Interviewer: The target is an OmpH family outer membrane protein from Phaeodactylibacter sp.

Target sequence: MKKGLLILFLGGLFLPWNCKQDNRQPPGREEVFAIRDSLRNELLLRIGRAQQEINRQAEAMKNRAFDADQATARRLNQKARTVETAYEKLERQAQILVADSLMGDWSILEQETELLINEVSRELKTPF

Starting nanobody, numbered sequentially rather than by an antibody scheme: EVQLVESGGGLVQAGGSLRLSCVASGITIGSGLMAWYRQPPGNERDWVATIYYLTTDYADSVKGRFTVSRDNAKNTLYLQMNSLEPEDTATYYCWDFRNKIWGQGTLVTVSS

Modelled complex:
């Protein structure tokens, strides 16, 4: 089944395709845009998954807080607010991604987005 | 005042197709995070599909058969369901993550 997902794309055999190696020619603007558009769409998908998880966890914390003692309920509600704030940070980052031209400093935008997603993921794994 | 109204459900034979609509009022759904869920008879509500901007994500059980989309001009979310199976029988709901609202649901029954 896995046929040598060794690569690059697609299908097949790979090792010595020297005439297929394109590092001798830089990618054109259309190719760069398409690659970055695909990467942007992957990041947006990850943001949406994180927001979906925030929604699920915040609801669960609020439900637990309803039946908890006062101190526990305060901790749960505070954590729920913290993760809901992360939802808005992710939304702002998604708006920046969608508005970007993809032809400027993409690596900085990509790195900033990855860092935010990872920070939120760690917050979602922190016990409450 | 804010509400989501699903429609398009009904009875269909296995192998058939339906298109569900979820019309929003009181808000503009735009490119925000929205989802379709379904609740089979006697069971919990299960996630079906999510859309965010132009990206989409699907439960494994519906990949390749269902397509979520939206039309911002009509403020409407869609679920195109093809190759329907009896296991797809459920009440289908749309959900808006930002406003945290459900629609009323639309029943889909797939007969064998």
């Amino acid at each position: 089944m896995k046929k040598g997902l060794l690569i690059l794309f697609l299908g097949g055999l790979f090792l010595p395709w020297n005439c297929k190696q394109d590092n001798r020619q830089p990618p054109g603007r259309e190719e760069v845009f398409a690659i970055r558009d695909s990467l942007r769409n992957e990041l947006l998908l990850r943001i949406g998954r994180a927001q979906q998880e925030i929604n699920r966890q915040a609801e669960a914390m609020k439900n637990r807080a309803f039946d908890a003692d006062q101190a526990t309920a305060r901790r749960l509600n505070q954590k729920a607010r913290t993760v809901e704030t992360a939802y808005e940070k992710l939304e702002r980052q998604a708006q920046i991604l969608v508005a970007d031209s993809l032809m400027g400093d993409w690596s900085i935008l990509e790195q900033e987005t990855e860092l935010l997603i990872n920070e939120v993921s760690r917050e979602l794994k922190t016990p409450f | 005042e804010v509400q989501l109204v699903e429609s398009g459900g009904g009875l269909v034979q296995a192998g058939g197709s339906l298109r569900l609509s979820c019309v929003a009022s009181g808000i503009t759904i735009g490119s925000g995070l929205m989802a379709w869920y379904r609740q089979p008879p006697g069971n919990e509500r299960d996630w079906v599909a999510t859309i965010y901007y132009l990206t989409t994500d699907y439960a494994d059980s519906v990949k390749g058969r269902f397509t979520v989309s939206r039309d911002n001009a009509k403020n409407t979310l869609y679920l195109q369901m093809n190759s329907l199976e009896p296991e797809d029988t459920a009440t289908y709901y749309c959900w808006d993550f930002r406003n945290k609202i459900w629609g009323q649901g639309t029943l889909v029954t797939v007969s064998s």

Designer: Every structure and binding outcome here is computed, not measured.

Interviewer: The first candidate combines T50L in CDR2 with F97Y in CDR3. Binder T50 hydrogen-bonds to target Q52, while F97 rests against target Q52, N55 and Y87. Is this a gain-of-binding variant?

Designer: No, it is predicted to lose much of its binding. It has no reliable pose, so contacts cannot show which replacement is responsible.

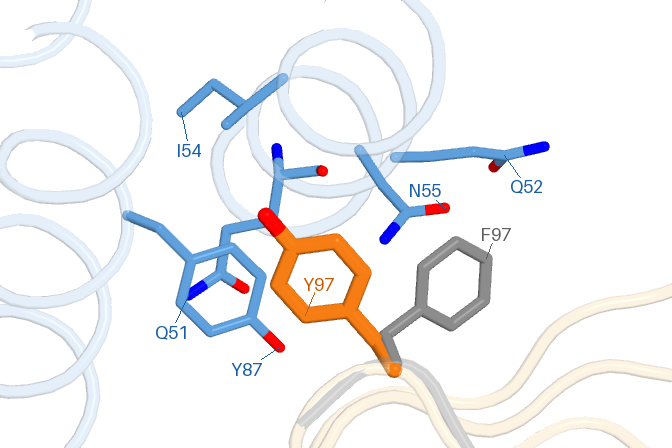
F97Y overlaid on the parent's pose near target Q52, N55 and Y87, with the old side chain gray, the new one orange and target residues blue. Here and below, any dashes link polar atoms that lie close in one sampled model; the description keeps to bonds found in a majority of the models.

Interviewer: What is the expected outcome of F97Q alone, replacing that same ring beside target Q52, N55 and Y87?

Designer: Probably diminished binding. The nanobody's placement becomes uncertain. Flexible glutamine may give up the ring's packing without making good hydrogen bonds in return.

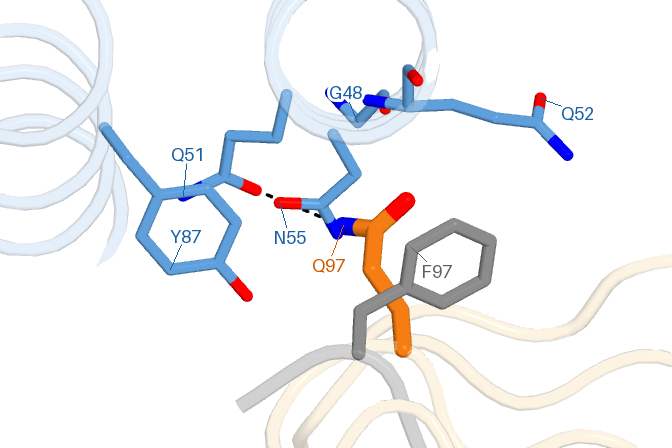
F97Q with target Q51, Q52, N55 and Y87.

Interviewer: Binder D57, in CDR2, touches target L45 and forms a salt bridge with R49. What affinity change is expected for D57Y?

Designer: A large decrease, with no dependable model of the complex. Tyrosine is bulky and neutral, so losing the charge pair with the target's arginine is a likely cause.

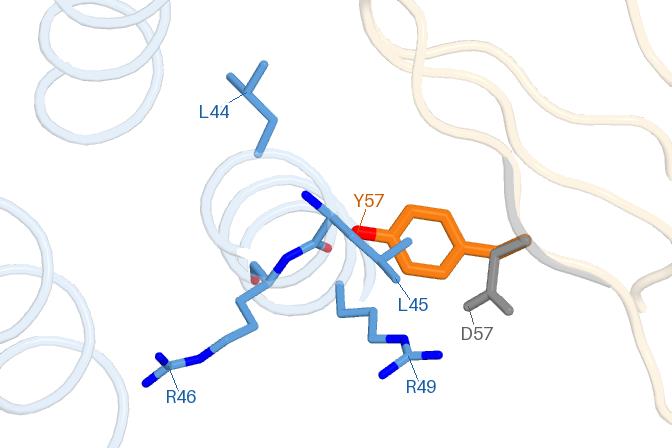
D57Y superimposed on the parent's pose, beside target L45 and R49.

Interviewer: In CDR2, L54 has no lasting target contact, while T55 lies against target N41 and L45. Does binding rise after L54D with T55V?

Designer: Yes, predicted binding rises, and this candidate becomes the parent. D54 also lacks a steady partner, and V55 keeps threonine's neighbours. Binder Y52 gains contact with target L44 but loses its hydrogen bond to Q51. Valine may suit the target's nonpolar L45 better, though neither replacement can be credited separately.

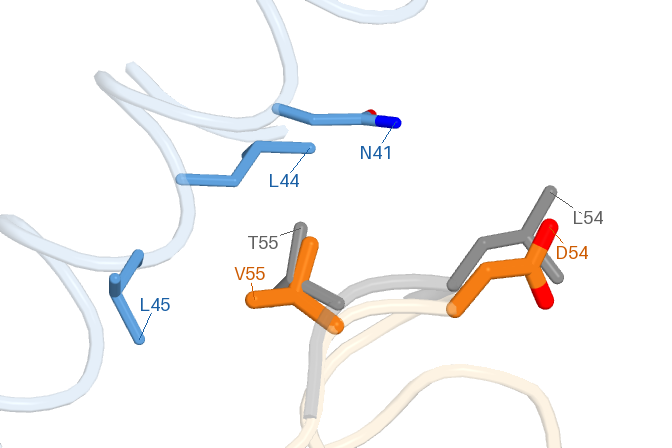
L54D and T55V with target N41, L44 and L45.

Interviewer: Binder L33, in CDR1, touches target Q51, and F97 still meets target Q52, N55 and Y87. Would L33K with F97Q be a step backward?

Designer: Yes, modelled binding worsens sharply, and no convincing pose emerges. F97Q is unfavorable by itself in the starting design, and lysine may add the cost of burying a charge.

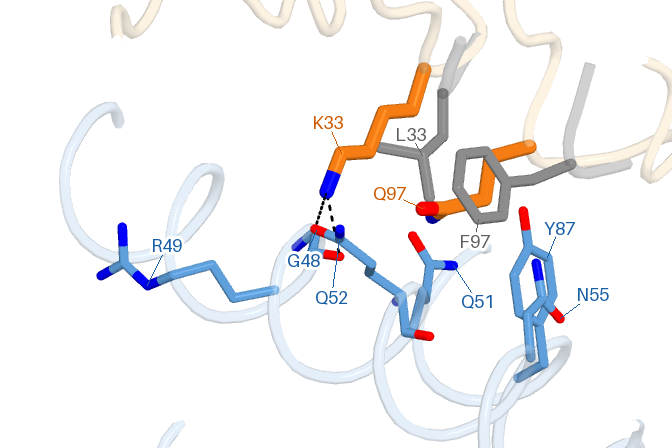
L33K and F97Q among target Q51, Q52, N55 and Y87.

Interviewer: Binder Y53, in CDR2, leans on target L44 and V98. Following Y53M, how does the candidate compare with the parent?

Designer: It is predicted to bind far worse, with no settled position. Methionine is hydrophobic too, which suggests that tyrosine's rigid ring or its hydroxyl matters here.

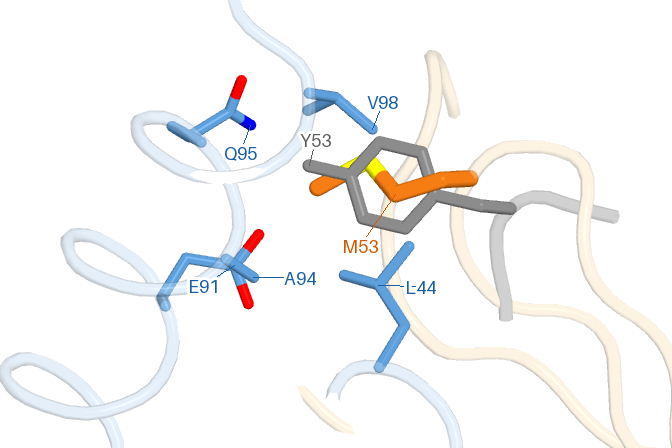
Y53M near target L44, E91, A94 and V98.

Interviewer: L33F changes the leucine beside target Q51, and D57N changes the aspartate that touches target L45 and pairs with R49. Does the combination gain binding?

Designer: No, the computed loss is large, and the new contacts are uncertain. Phenylalanine could crowd its site, while asparagine keeps aspartate's shape but lacks its charge. Either could be responsible.

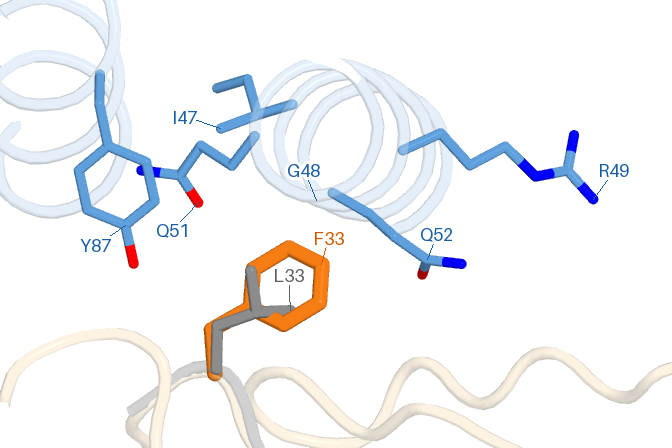
L33F placed on the parent's pose near target G48, Q51 and Q52.

Interviewer: What outcome is expected from L33V with T50I, where the parent's leucine contacts target Q51 and its threonine hydrogen-bonds to target Q52?

Designer: Probably greatly diminished binding, without a trustworthy pose. Valine has less reach than leucine, and isoleucine has no hydroxyl for that bond, but this pair cannot separate the effects.

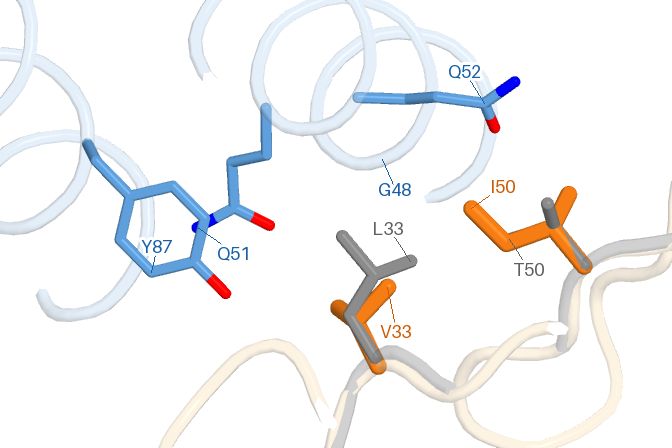
L33V and T50I overlaid on the parent's pose, with target G48, Q51 and Q52.

Interviewer: Take L33F with Y53T. The original residues meet target Q51 and the target's L44 and V98, respectively. What is the expected affinity change?

Designer: A steep decrease, with no clear docking arrangement. Threonine may be too short to cover tyrosine's patch, and phenylalanine too large for leucine's space.

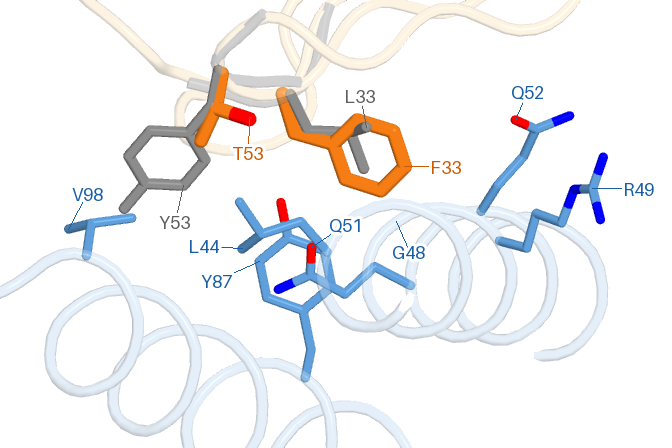
L33F and Y53T on the parent's pose, near target L44, Q51 and V98.

Interviewer: Binder V55 sits against target N41 and L45, and D57 meets target L45 and bridges to R49. Does binding rise after V55I with D57G?

Designer: No, it falls a long way in the prediction, leaving the pose unresolved. Glycine removes the charged side chain and may loosen the loop. Isoleucine's extra bulk could also contribute.

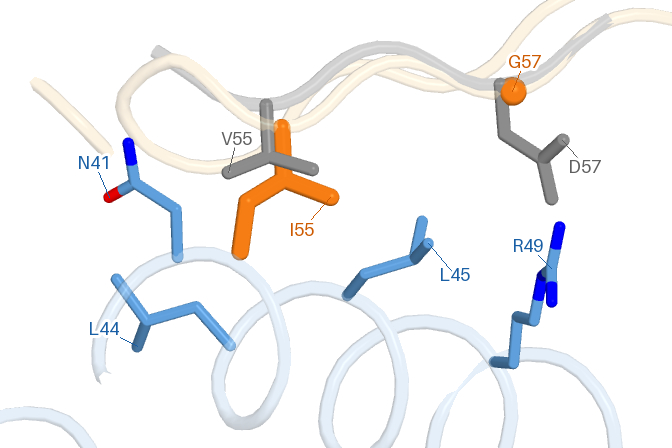
V55I and D57G superimposed on the parent's pose, with target N41, L45 and R49.

Interviewer: Would T50M with V55W be a step backward? They replace the hydrogen-bond partner of target Q52 and the valine against target N41 and L45.

Designer: Yes, expected binding worsens greatly. There is no credible complex to inspect, but both side chains grow, and tryptophan especially may not fit against the target helix.

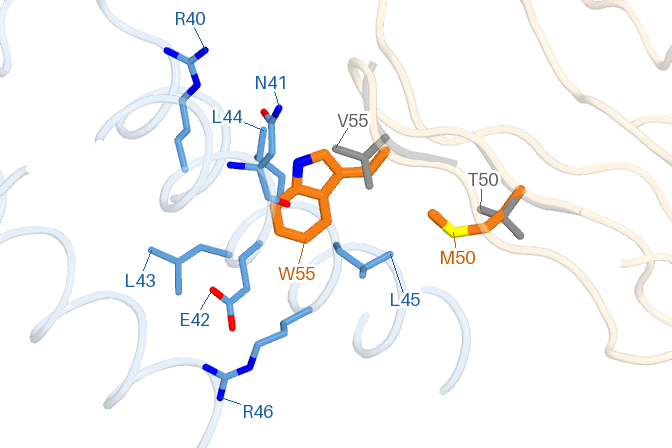
T50M and V55W laid over the parent's pose, beside target N41, L44 and L45.

Interviewer: Following L33V alone, at the leucine touching target Q51, how does binding compare with the parent's?

Designer: It is predicted to be far worse, with no reliable placement. Even this conservative replacement is enough to do damage, perhaps because valine is shorter and branches closer to the backbone.

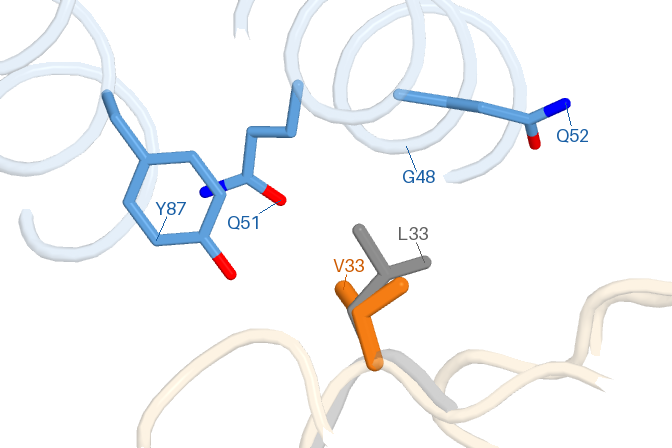
L33V on the parent's pose, with target G48, Q51, Q52 and Y87.

Interviewer: Consider T50L with F97N. Threonine hydrogen-bonds to target Q52, and phenylalanine contacts target Q52, N55 and Y87. Should this count as gaining binding?

Designer: Yes, it gains predicted binding, and both replacements enter the parent. L50 nestles against target L45 and R49. N97 touches target Q52 and hydrogen-bonds to the backbone of Q51, and both its side chain and its backbone bond to target N55.

Elsewhere, binder Y52 regains its bond to target Q51, and binder Y53 forms one to target E91. Binder L33 shifts from target Q51 to Q52, which the framework's W47 stops touching.

Since T50L also appears in the unfavorable pair with F97Y, context matters. Asparagine's short amide may fit this polar stretch better than glutamine or tyrosine, but its contribution is not isolated.

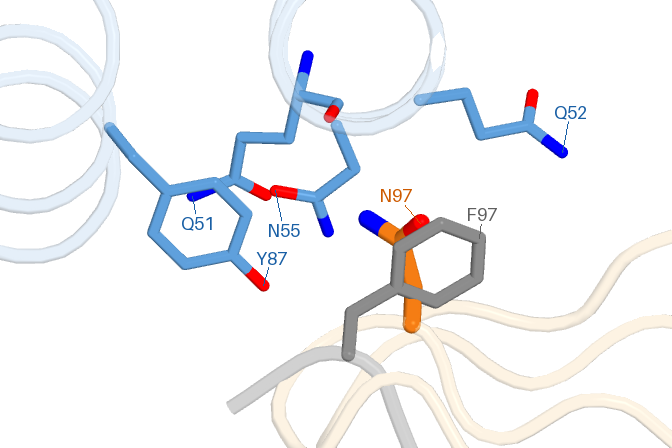
F97N with target Q51, Q52, N55 and Y87.

Interviewer: Binder L33 now contacts target G48 and Q52. K100, in CDR3, touches target N55, forms a salt bridge with E84 and lies near the target's similarly charged K62. What outcome is expected from L33T with K100Y?

Designer: Probably much weaker binding, with no well-defined pose. Short, polar threonine may spoil leucine's packing, and tyrosine gives up a salt bridge. This candidate alone cannot distinguish the two.

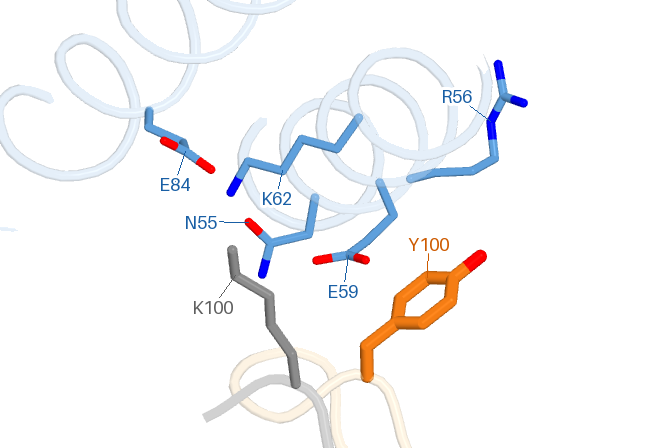
K100Y near target N55, E59, K62 and E84.

Interviewer: In CDR2, Y52 contacts target L44, I47, G48 and A94 and hydrogen-bonds to Q51 and E91. In CDR3, R98 lies against target Y87 and pairs with E88. What affinity change is expected for Y52A with R98E?

Designer: A large decrease, and the binding geometry is uncertain. Alanine removes a ring spanning two helical stretches, while glutamate would put a negative charge near target E88. Both plausibly hurt.

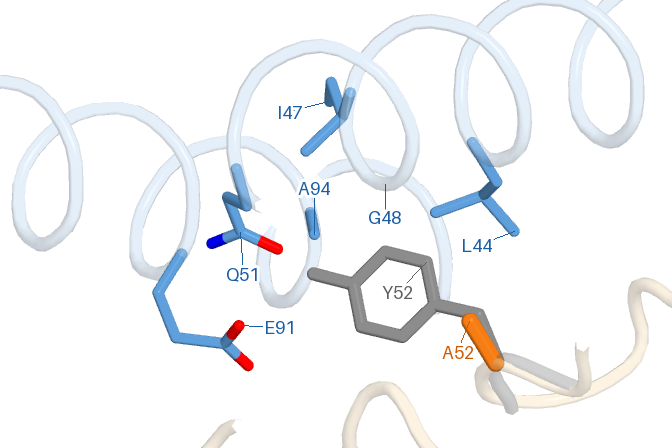
Y52A overlaid on the parent's pose, among target L44, I47, Q51, E91 and A94.

Interviewer: Binder D54 has no persistent contact with the target. Does binding rise after D54Y?

Designer: Yes, computed binding rises, and Y54 is carried forward. It hydrogen-bonds to target R40 and N41 and covers L44 and V98, although binder Y53 loses touch with target L44. Tyrosine probably helps by giving an idle position a ring for the nonpolar patch and a hydroxyl for its polar edge.

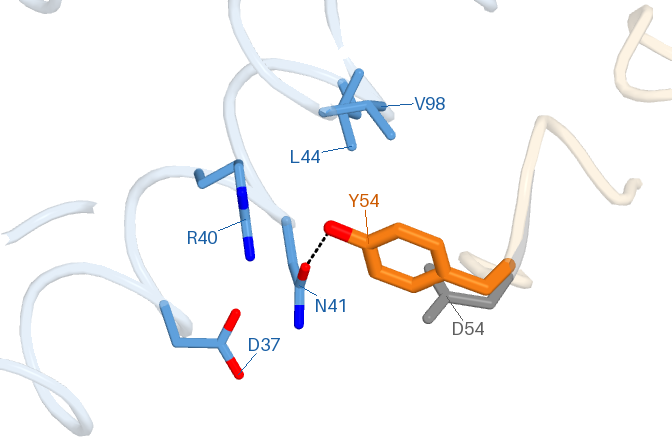
D54Y with target R40, N41, L44 and V98.

Interviewer: Would K100Y alone be a step backward? The lysine still touches target N55, pairs with E84 and sits near K62.

Designer: No, it is a predicted step forward and joins the parent. Y100 lies along target N55, R56 and E59, while binder N97 loses its side-chain bond to N55. Broader packing and relief from repulsion by target K62 may outweigh the lost salt bridge. That points to L33T as the problem in the earlier pair, though the parent has since changed.

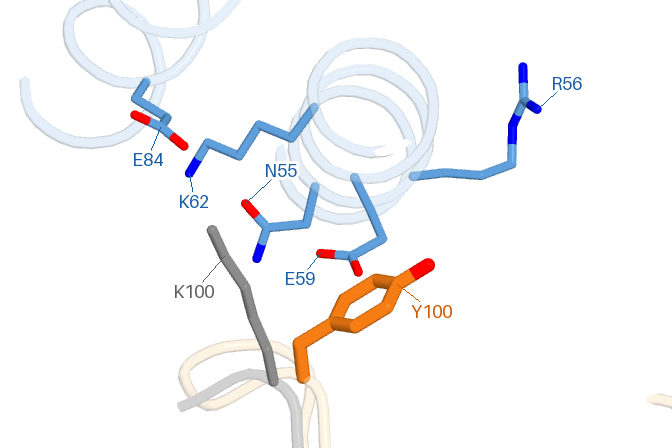
K100Y beside target N55, R56, E59, K62 and E84.

Interviewer: Binder L50 rests on target L45. Following L50Q, how does the candidate compare with the parent?

Designer: It is modelled to bind far worse, so leucine stays. Q50 only grazes target R49 and Q52. Binder L33 loses contact with target Q52, and binder N97 loses its bond to the backbone of target Q51. The polar amide seems to sacrifice hydrophobic packing and unsettle its neighbours.

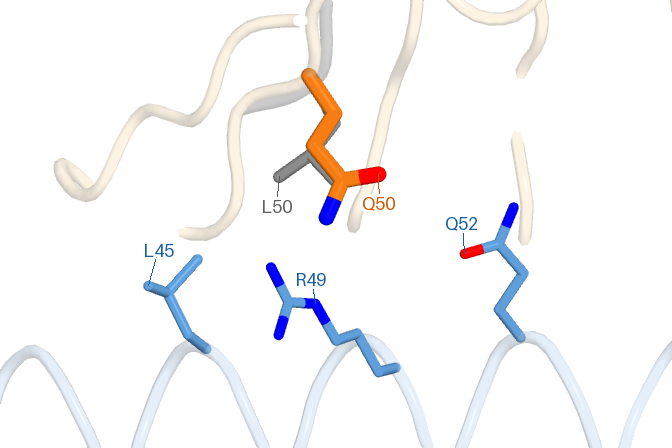
L50Q with target L45, R49 and Q52.

Interviewer: Which design comes out best overall?

Designer: The one carrying T50L, L54Y, T55V, F97N and K100Y relative to the start. Its predicted binding is far better, and its interface is modelled with confidence.

Final sequence: EVQLVESGGGLVQAGGSLRLSCVASGITIGSGLMAWYRQPPGNERDWVALIYYYVTDYADSVKGRFTVSRDNAKNTLYLQMNSLEPEDTATYYCWDNRNYIWGQGTLVTVSS

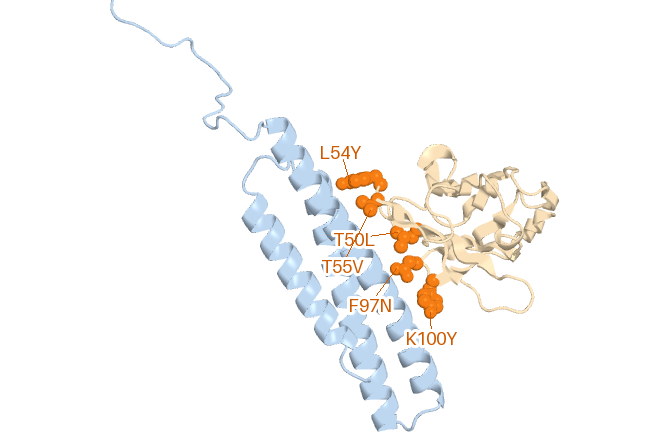
The whole final complex, with the target pale blue, the binder pale orange and side chains that differ from the start as orange spheres.

Interviewer: What does this target want from a binder?

Designer: The predictions favor covering the nonpolar patch on its helices, around L44, L45, A94 and V98, while hydrogen-bonding to the rim. Binder tyrosines 52, 53 and 54 do both, reaching target R40, N41, Q51 and E91, with modestly sized hydrophobic residues at 50 and 55 alongside. Leucine is preferred at binder 33, against target G48 and Q52.

Around target N55, they favor asparagine at binder 97, in company with L50, and tyrosine at 100. They also favor keeping two charge pairs, binder D57 with target R49 and binder R98 with target E88.

The clearest things to avoid in the binder are shortening L33, exchanging Y53 for methionine, putting a bulky neutral residue at 57, and using glutamine at 50 or 97. Stripping Y52, reversing the charge at 98 and enlarging V55 also look unfavorable, though those predictions come only from paired replacements.